# Shaping a minibinder for the RNase P protein of Enterococcus faecalis

The target is the protein component of ribonuclease P from Enterococcus faecalis, part of the enzyme that trims the 5′ ends of precursor tRNAs. Its binding site spans strands and neighboring helices, with aromatic and aliphatic side chains set among many lysines and arginines. The binder is a 72-residue miniprotein with three helices.

Target sequence: MKKSYRVKKEKEFQQVFNKKQSCANRRFVVYVLEKPQQAHFRVGISVGKKIGNAVTRNAVKRKIRASLFQLKDRISPEIDFIVIARPGLEKLSSEEVKANLTHVLNLAKILDVREGIE

Starting binder: EDYFEEDNDDRIKRLFFEAYGDEAPELAKEVEEIIKSGNFDEMTPEQWAFLDFYSETSKEVGKLYDKYVKNQ

In silico complex, binder last:
Amino acid sequence: MKKSYRVKKEKEFQQVFNKKQSCANRRFVVYVLEKPQQAHFRVGISVGKKIGNAVTRNAVKRKIRASLFQLKDRISPEIDFIVIARPGLEKLSSEEVKANLTHVLNLAKILDVREGIE
Amino acid sequence: EDYFEEDNDDRIKRLFFEAYGDEAPELAKEVEEIIKSGNFDEMTPEQWAFLDFYSETSKEVGKLYDKYVKNQ
């Protein structure tokens, strides 16, 4: 994923969390903020210490980024969102990570929305 | 490529807690009660995120989390 697809600034994270619009499944919590007229989505990824050491957390982040890259054309461009990995995710294969991420993004109503509107 | 900024996860956790401000003590009580009761079925997404982050901050809650929640 390109760096421009990432939420980086504290104010940007604050804006997403302050909206307090969230969905969850067994493996993820996601917070969403609508960003009208934004050209492409932006995402923040949180992997906490309960998941494991730095090596484990980085491996989980790579699986999440790979899943987001594969889903990128299906994700609404007019959003910022923060993906929070829940403990237990470190035990999942890349395909299971993608499946759980797909499920929570669908719950959050930011997956395949353009096909439904257009 | 692995794009990982130092302290980003700790920064996101802090910003999460700051977004909840004065609500955080009440959320802490709610999640502590849920852990003790084992009644996880109706937790909100907000309570799940709070529980996961809070378990890293409190050693007592963290131990209970490891025993009753993490392996669910």

All structures and outcomes here reflect how a prediction model sees the interface, and none is a laboratory measurement. Each step applies mutations to the current lead, the best design so far, and is judged against it.

## Helices 1 and 2 across the site

Step 1 makes F4W+A19P. Binder F4 rests against target K61, while A19 lies on target F17 and hydrogen-bonds through its backbone to target K20. The pair is disfavored by the calculation. W4 reaches target R6, V43, I45 and R65, but P19 only grazes target N18, and binder Y20 loses its hold on target K20 and Y31. Proline lacks a backbone NH and may distort this part of helix 1.

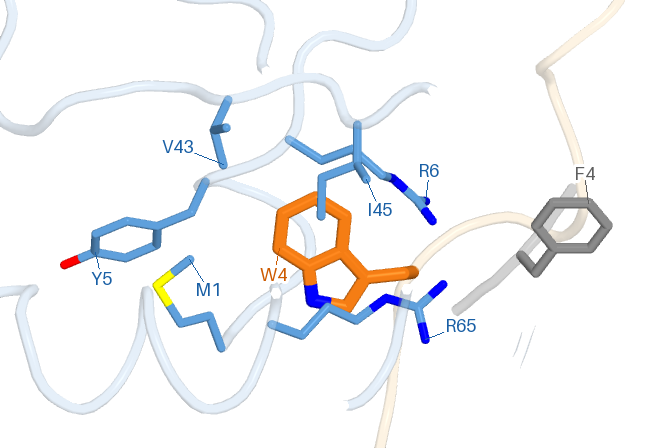
F4W near target R6, V43, I45 and R65, with the old binder laid onto the new pose and the old side chain in gray, the new one in orange and target residues in blue. These views use one predicted model apiece and draw its polar contacts as dashes; some don't hold up in repeat predictions, and the text doesn't count them.

Step 2 tries I12V+E56Y. Binder I12 sits against target F13, F17 and S46, and E56 lies along target G48 and K49, hydrogen-bonding to the K49 backbone. The variant comes out behind in the prediction. V12 keeps the same neighbors with less bulk, while Y56 trades the glutamate's contacts for target K50. Looser packing or the lost hydrogen bond could be responsible.

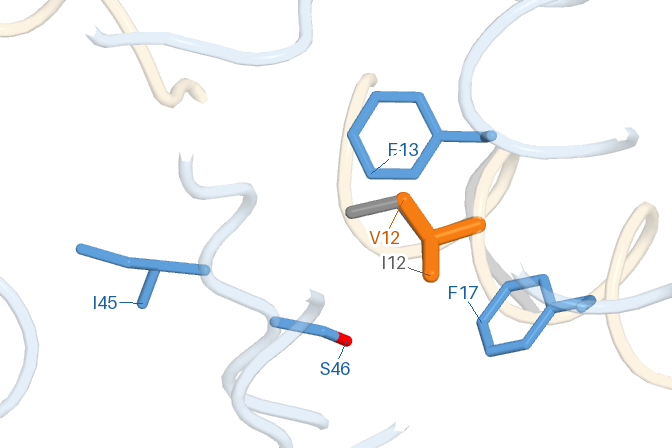
I12V beside target F13, F17, I45 and S46.

In step 3, F16M+A49G alters binder F16, which touches target F17 and Y31, and A49, which touches target V29. The calculation strongly disfavors the result. The model cannot place this binder reliably, so there are no new contacts to read. Losing an aromatic ring and putting flexible glycine in a helix are both plausible costs.

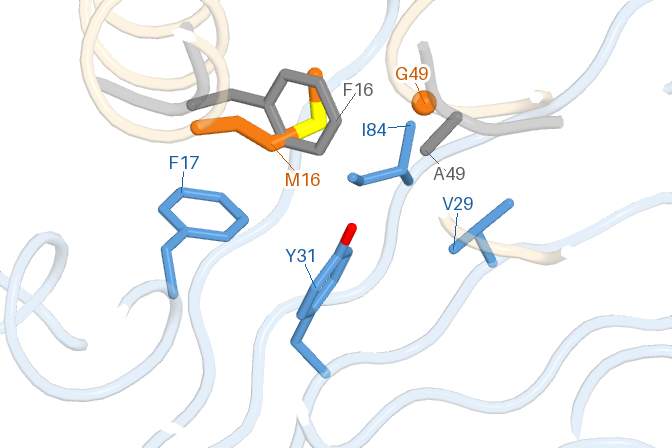
F16M+A49G with target F17, V29, Y31 and I84.

Step 4 combines F4W+S55D, replacing the binder phenylalanine on target K61 and a serine that just brushes target K50. This design falls behind the current lead in the prediction. W4 meets target M1, R6 and V43, D55 remains at the fringe of K50, and binder D66 loses its salt bridge to that lysine. As in step 1, extra contacts for tryptophan bring no net gain.

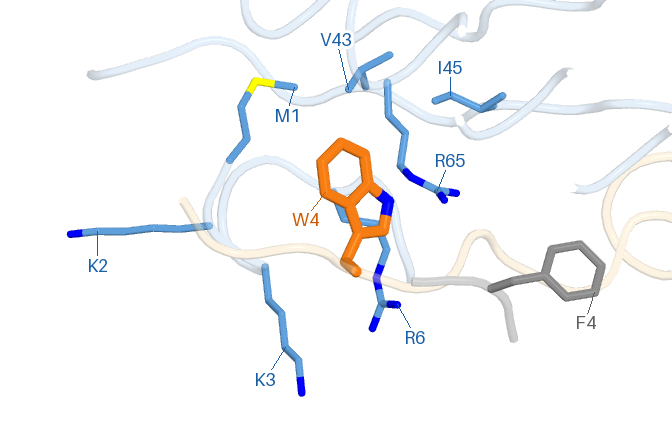
F4W near target M1, R6 and V43, with the old binder laid onto the new pose.

Step 5, A49I+S55Y, enlarges the binder alanine on target V29 and the serine near target K50. It comes out far behind in the prediction. I49 touches target V29, Y31 and I84, while Y55 finds no lasting partner. Binder F16 leaves target Y31 and D10 loses its salt bridge to target K49, suggesting that added bulk on helix 2 disturbs the seating of helix 1.

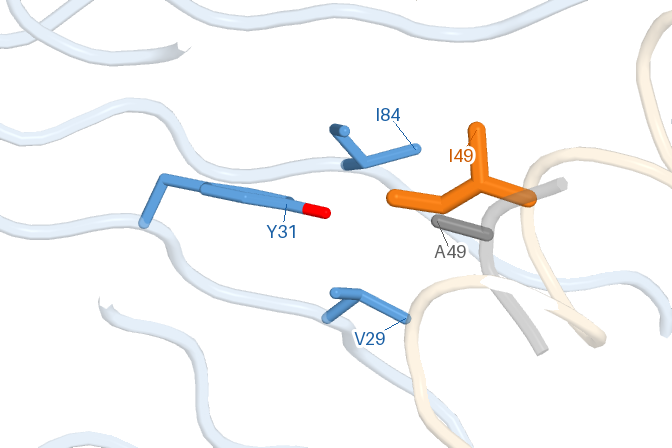
A49I facing target V29, Y31 and I84.

Step 6 introduces P45Y+W48E. Binder P45 nestles against target S22, C23 and A24, and W48 lies against target R86. The pair is heavily disfavored by the calculation, and no dependable binding arrangement emerges. Tyrosine may be too large for its place, or glutamate, despite its complementary charge, may be a poor substitute for a broad ring against arginine.

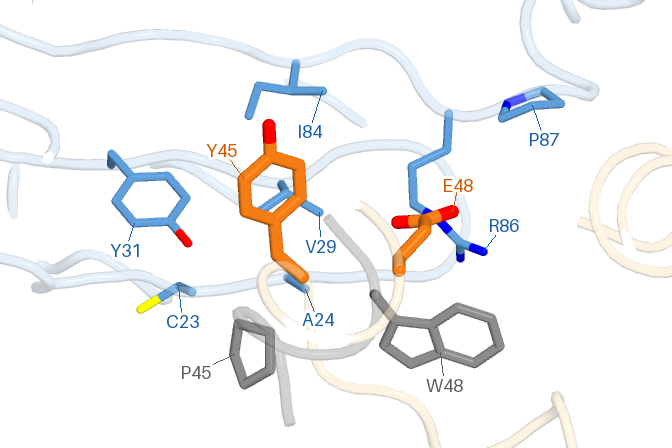
P45Y+W48E near target C23, A24 and R86, with the variant laid onto the earlier design's pose.

Step 7 makes R14E+L15M. Binder R14 forms a salt bridge with target E10, and L15 contacts target E10, F13 and Q14. The prediction is essentially unchanged, and the current lead stays. M15 keeps the leucine's partners, while E14 has no steady contact. Binder R11 takes over the salt bridge to E10, which may cushion the charge reversal.

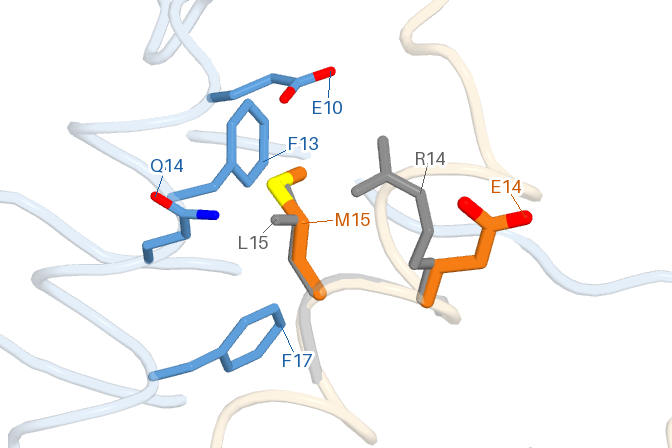
R14E+L15M beside target E10, F13, Q14 and F17.

## Helix 2 and the opening residues of the binder

Step 8 tests F4L+A49M, changing the binder residues that touch target K61 and V29, respectively. The calculation disfavors it. L4 makes no stable contact. M49 reaches target V29 and I84, but binder F53 loses I84 and E56 loses target G48. The longer side chain may compete with its neighbors for space.

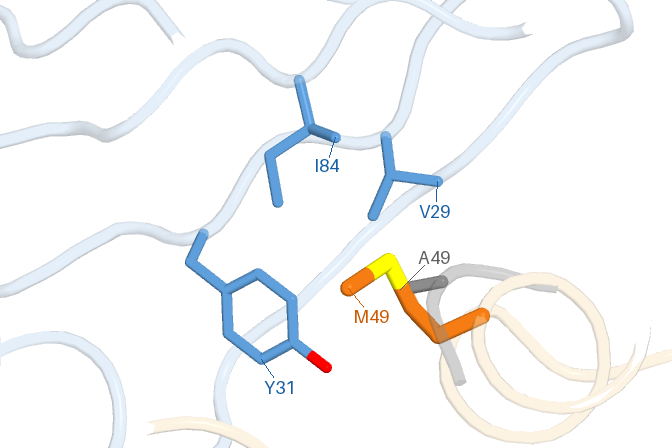
A49M near target V29, Y31 and I84.

Step 9 makes E5G+D52I. Binder E5 has no consistent target partner, while D52 forms a salt bridge with target R86. The variant comes out ahead in the prediction and becomes the current lead, so both mutations carry forward. I52 packs against target I84 and R86, G5 lightly touches target R6 and R65, and binder A49 shifts from target V29 to Y31. Covering the nonpolar I84 may be worth more than an exposed salt bridge, though the glycine could also contribute.

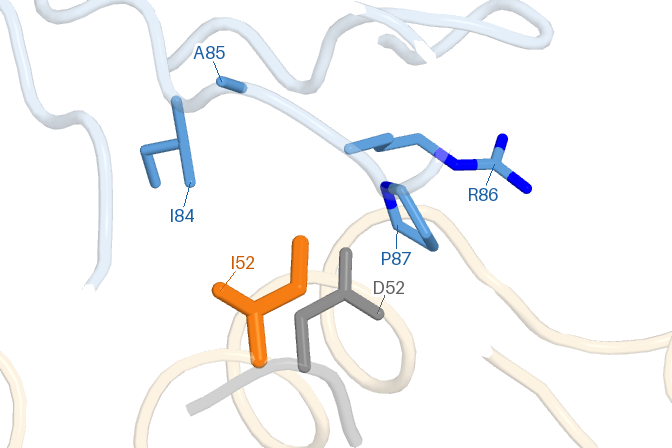
D52I beside target I84, A85, R86 and P87.

Step 10, G5D+I52T, revisits both positions: the binder glycine close to target R6 and R65, and the isoleucine against target I84 and R86. It is disfavored by the calculation. D5 only skims R6, and T52 makes slight contact with target I84 and A85. Threonine is branched like isoleucine but smaller and more polar, so the result fits a preference for nonpolar bulk at 52 without isolating it.

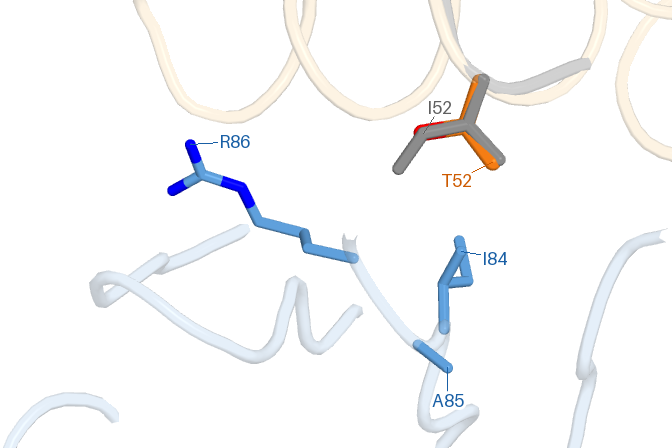
I52T near target I84, A85 and R86.

Step 11 applies E46L+E56D. Binder E46 lies at the margin of target K20, S22 and Y31, while E56 runs along target G48 and K49 and bonds to the K49 backbone. The prediction puts this pair behind. L46 stays peripheral, and D56 keeps the hydrogen bond but loses the packing, perhaps because it is shorter. Binder A49 also loses contact with target Y31.

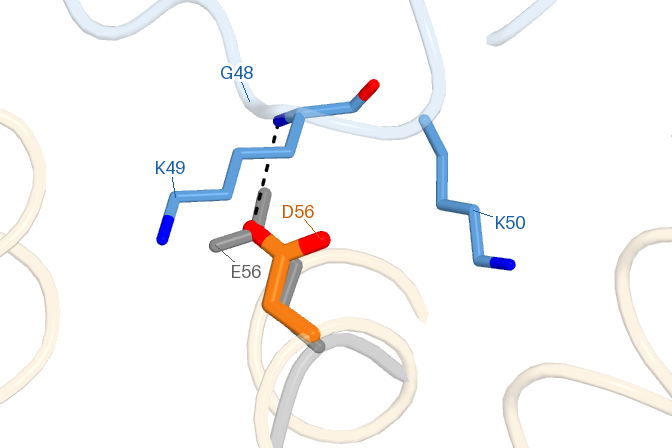
E56D alongside target G48, K49 and K50.

## The basic rim and the strand surface

Step 12 makes D9T+S55Y. Binder D9 touches target V47, hydrogen-bonds to its backbone and forms a salt bridge with target K61, while S55 now rests on target K50. The design comes out well behind in the prediction. T9 preserves the V47 contacts but lacks the charge to pair with K61. Y55 still touches K50, yet binder G62 loses its backbone hydrogen bond to that lysine. Both the missing charge and crowding by tyrosine may matter.

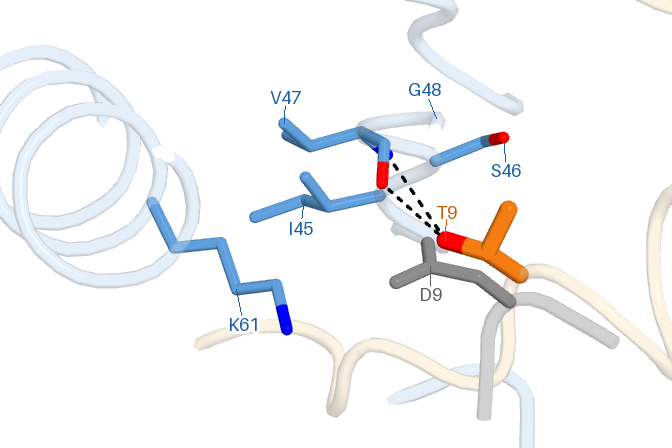
D9T near target S46, V47, G48 and K61.

In step 13, I52E+F53I changes binder I52, against target I84 and R86, and F53, also against I84. The calculation disfavors this by a wide margin. E52 touches target R86 and P87, and I53 hardly reaches I84. The likely cost is that neither residue now covers this hydrophobic strand side chain well.

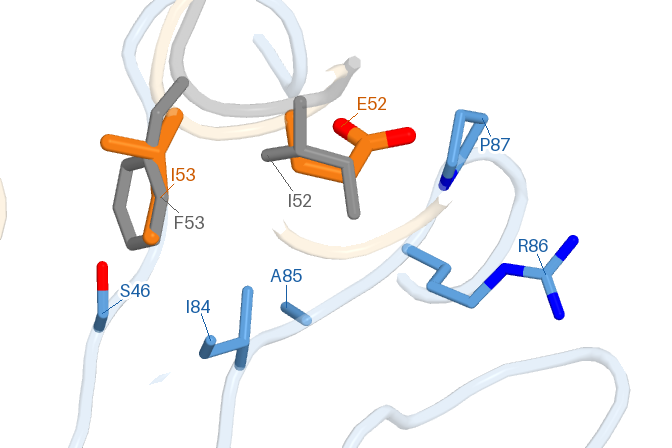
I52E+F53I around target I84, A85, R86 and P87.

Step 14 tries E1M+S55Y. Binder E1 only brushes target R65, and S55 lies on target K50. The variant lands far behind in the prediction. M1 grazes target F41 and Y55 stays on K50, while binder D9 loses its salt bridge to target K61 and R11 its hydrogen bond to the target K8 backbone. The local contacts explain little, but S55Y has now accompanied large setbacks with three different partner mutations, making it the likelier cause.

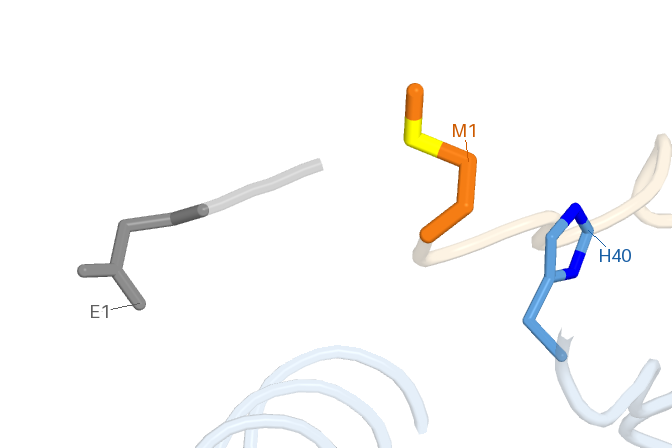
E1M near target H40, with the old binder laid onto the new pose.

## The inner face of helix 1

Step 15 introduces N8E+L15A. Binder N8 has no steady contact with the target, and L15 lies against target E10, F13 and Q14. The pair is favored by the calculation, and both mutations join the current lead. E8 forms a salt bridge with target R6, packs against target I45 and hydrogen-bonds to its backbone. A15 touches target F13, Q14 and F17, and binder I12 gains target G44 and I45, although D10 loses its salt bridge to target K49 and F16 leaves target Y31. The new polar anchor, the smaller side chain, or both may let helix 1 settle more closely.

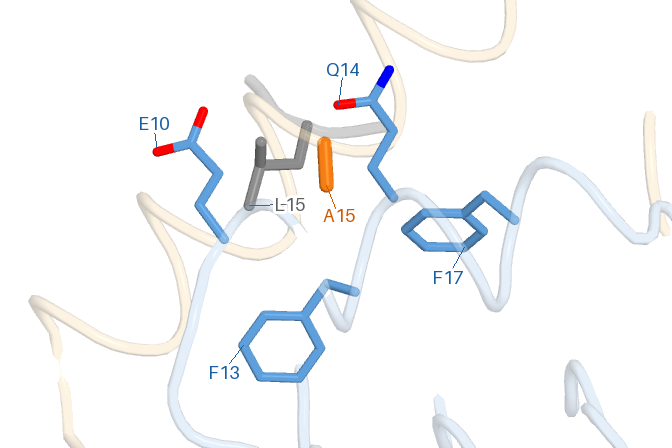
L15A facing target E10, F13, Q14 and F17.

## The two ends of helix 2

Step 16 makes S55A+G62S around target K50, which binder S55 rests against and G62 now touches only lightly. The calculation finds little difference, so neither mutation is kept. A55 maintains the contact and S62 adds a hydrogen bond to K50. The serine hydroxyl at 55 appears dispensable, at least in this pairing.

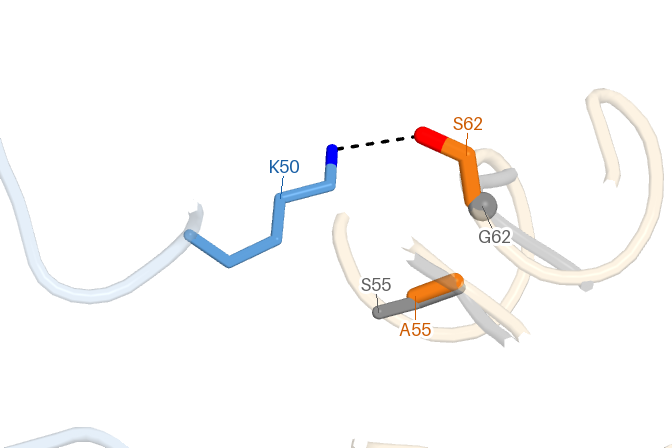
S55A+G62S beside target K50.

Step 17 tests Y3E+P45A. Binder Y3 has no regular target partner, while P45 sits against target S22, C23 and A24. The variant comes out level in the prediction, leaving the current lead in place. E3 forms a salt bridge with target K3, and A45 keeps the proline's neighbors. A small nonpolar residue seems sufficient at 45, and the extra charge pair brings no evident benefit.

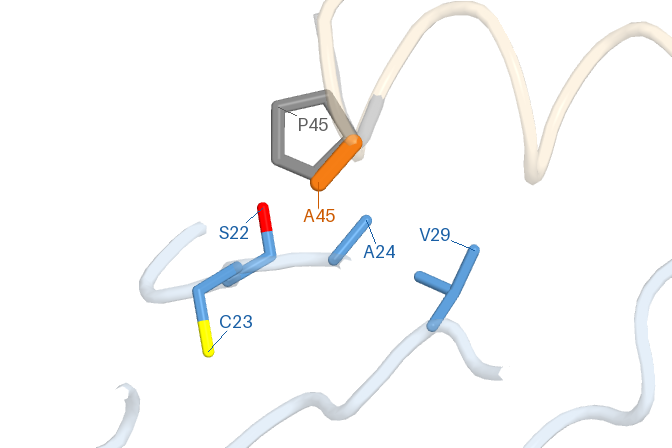
P45A against target S22, C23 and A24, with V29 nearby.

Step 18 combines S55A+E56D, changing the binder serine on target K50 and the glutamate along target G48 and K49. It is disfavored by the calculation. Both new residues retain those contacts, including the hydrogen bond to the K49 backbone, while binder Y68 loses target P87. The contacts give no clear explanation. Since S55A was tolerated in step 16 and E56D also fell behind in step 11, suspicion falls on the shorter acid.

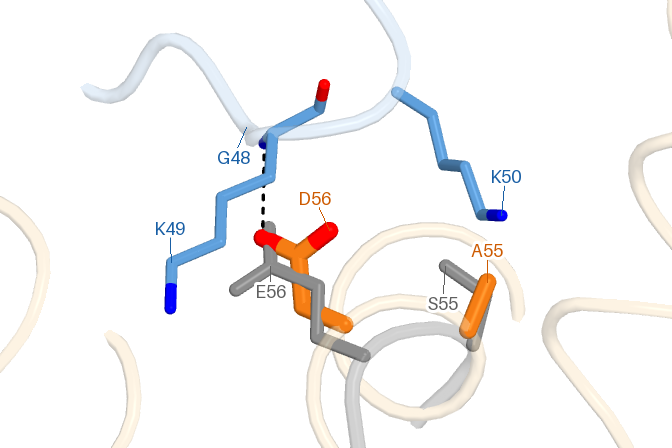
S55A+E56D alongside target G48, K49 and K50.

Step 19 makes P45S+S55D, replacing the binder proline against target S22, C23 and A24 and the serine against target K50. The prediction places it far behind. S45 adds hydrogen bonds to S22 and D55 forms a salt bridge with K50, but binder E56 loses its packing and hydrogen bond with target K49, and Y68 leaves target P87. The new polar contacts may pull helix 2 away from a better fit.

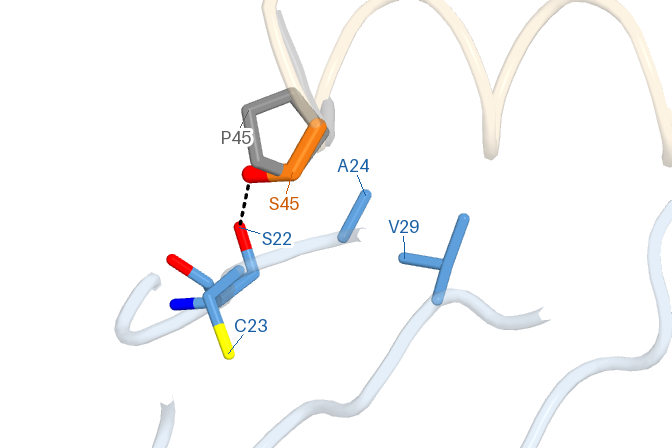
P45S beside target S22, C23, A24 and V29.

## What the target wants from a binder

The best design overall is the lead from step 15, carrying E5G+N8E+L15A+D52I. It comes out far ahead of the starting binder in the prediction, and its interface is modelled with confidence.

Final binder: EDYFGEDEDDRIKRAFFEAYGDEAPELAKEVEEIIKSGNFDEMTPEQWAFLIFYSETSKEVGKLYDKYVKNQ

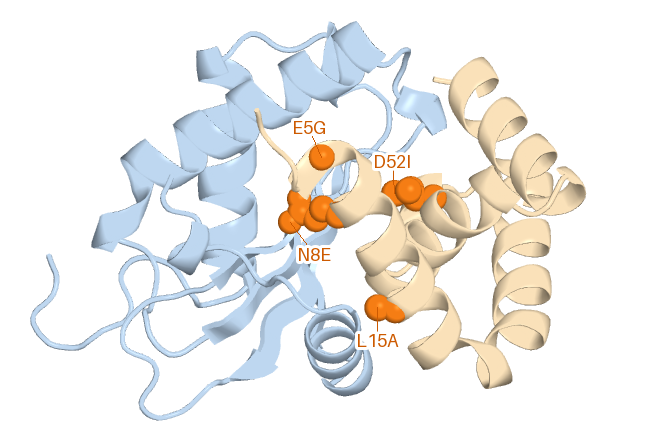
The whole final complex, with the target in pale blue, the binder in pale orange and side chains that differ from the start as orange spheres.

Because mutations were made in pairs, preferences at single positions are inferences. The predictions favor a closely fitted hydrophobic center. On helix 1, binder I12, a small A15, and aromatic F16 gather around target F13 and F17, with Y20 on target Y31. On helix 2, nonpolar I52 and aromatic F53 cover target I84, while W48 and I52 lie against target R86. Compact residues suit binder position 45, where proline or alanine serves, and position 49, where alanine is preferred.

Around that center, the predictions favor acids that meet both a basic residue and the target backbone: binder E8 with target R6 and I45, D9 with target K61 and V47, and a full-length E56 along target G48 and K49. Binder position 55 fares best as serine or alanine, and the favored designs keep phenylalanine at 4 and adopt glycine at 5.

The predictions argue against tyrosine or aspartate at binder position 55, glycine or bulky residues at 49, polar residues at 52, proline at 19, and trimming the central aromatics. Although the target is rich in positive charge, an added salt bridge is not enough by itself. The favored designs place their charges where they leave the packing of helices 1 and 2 largely intact.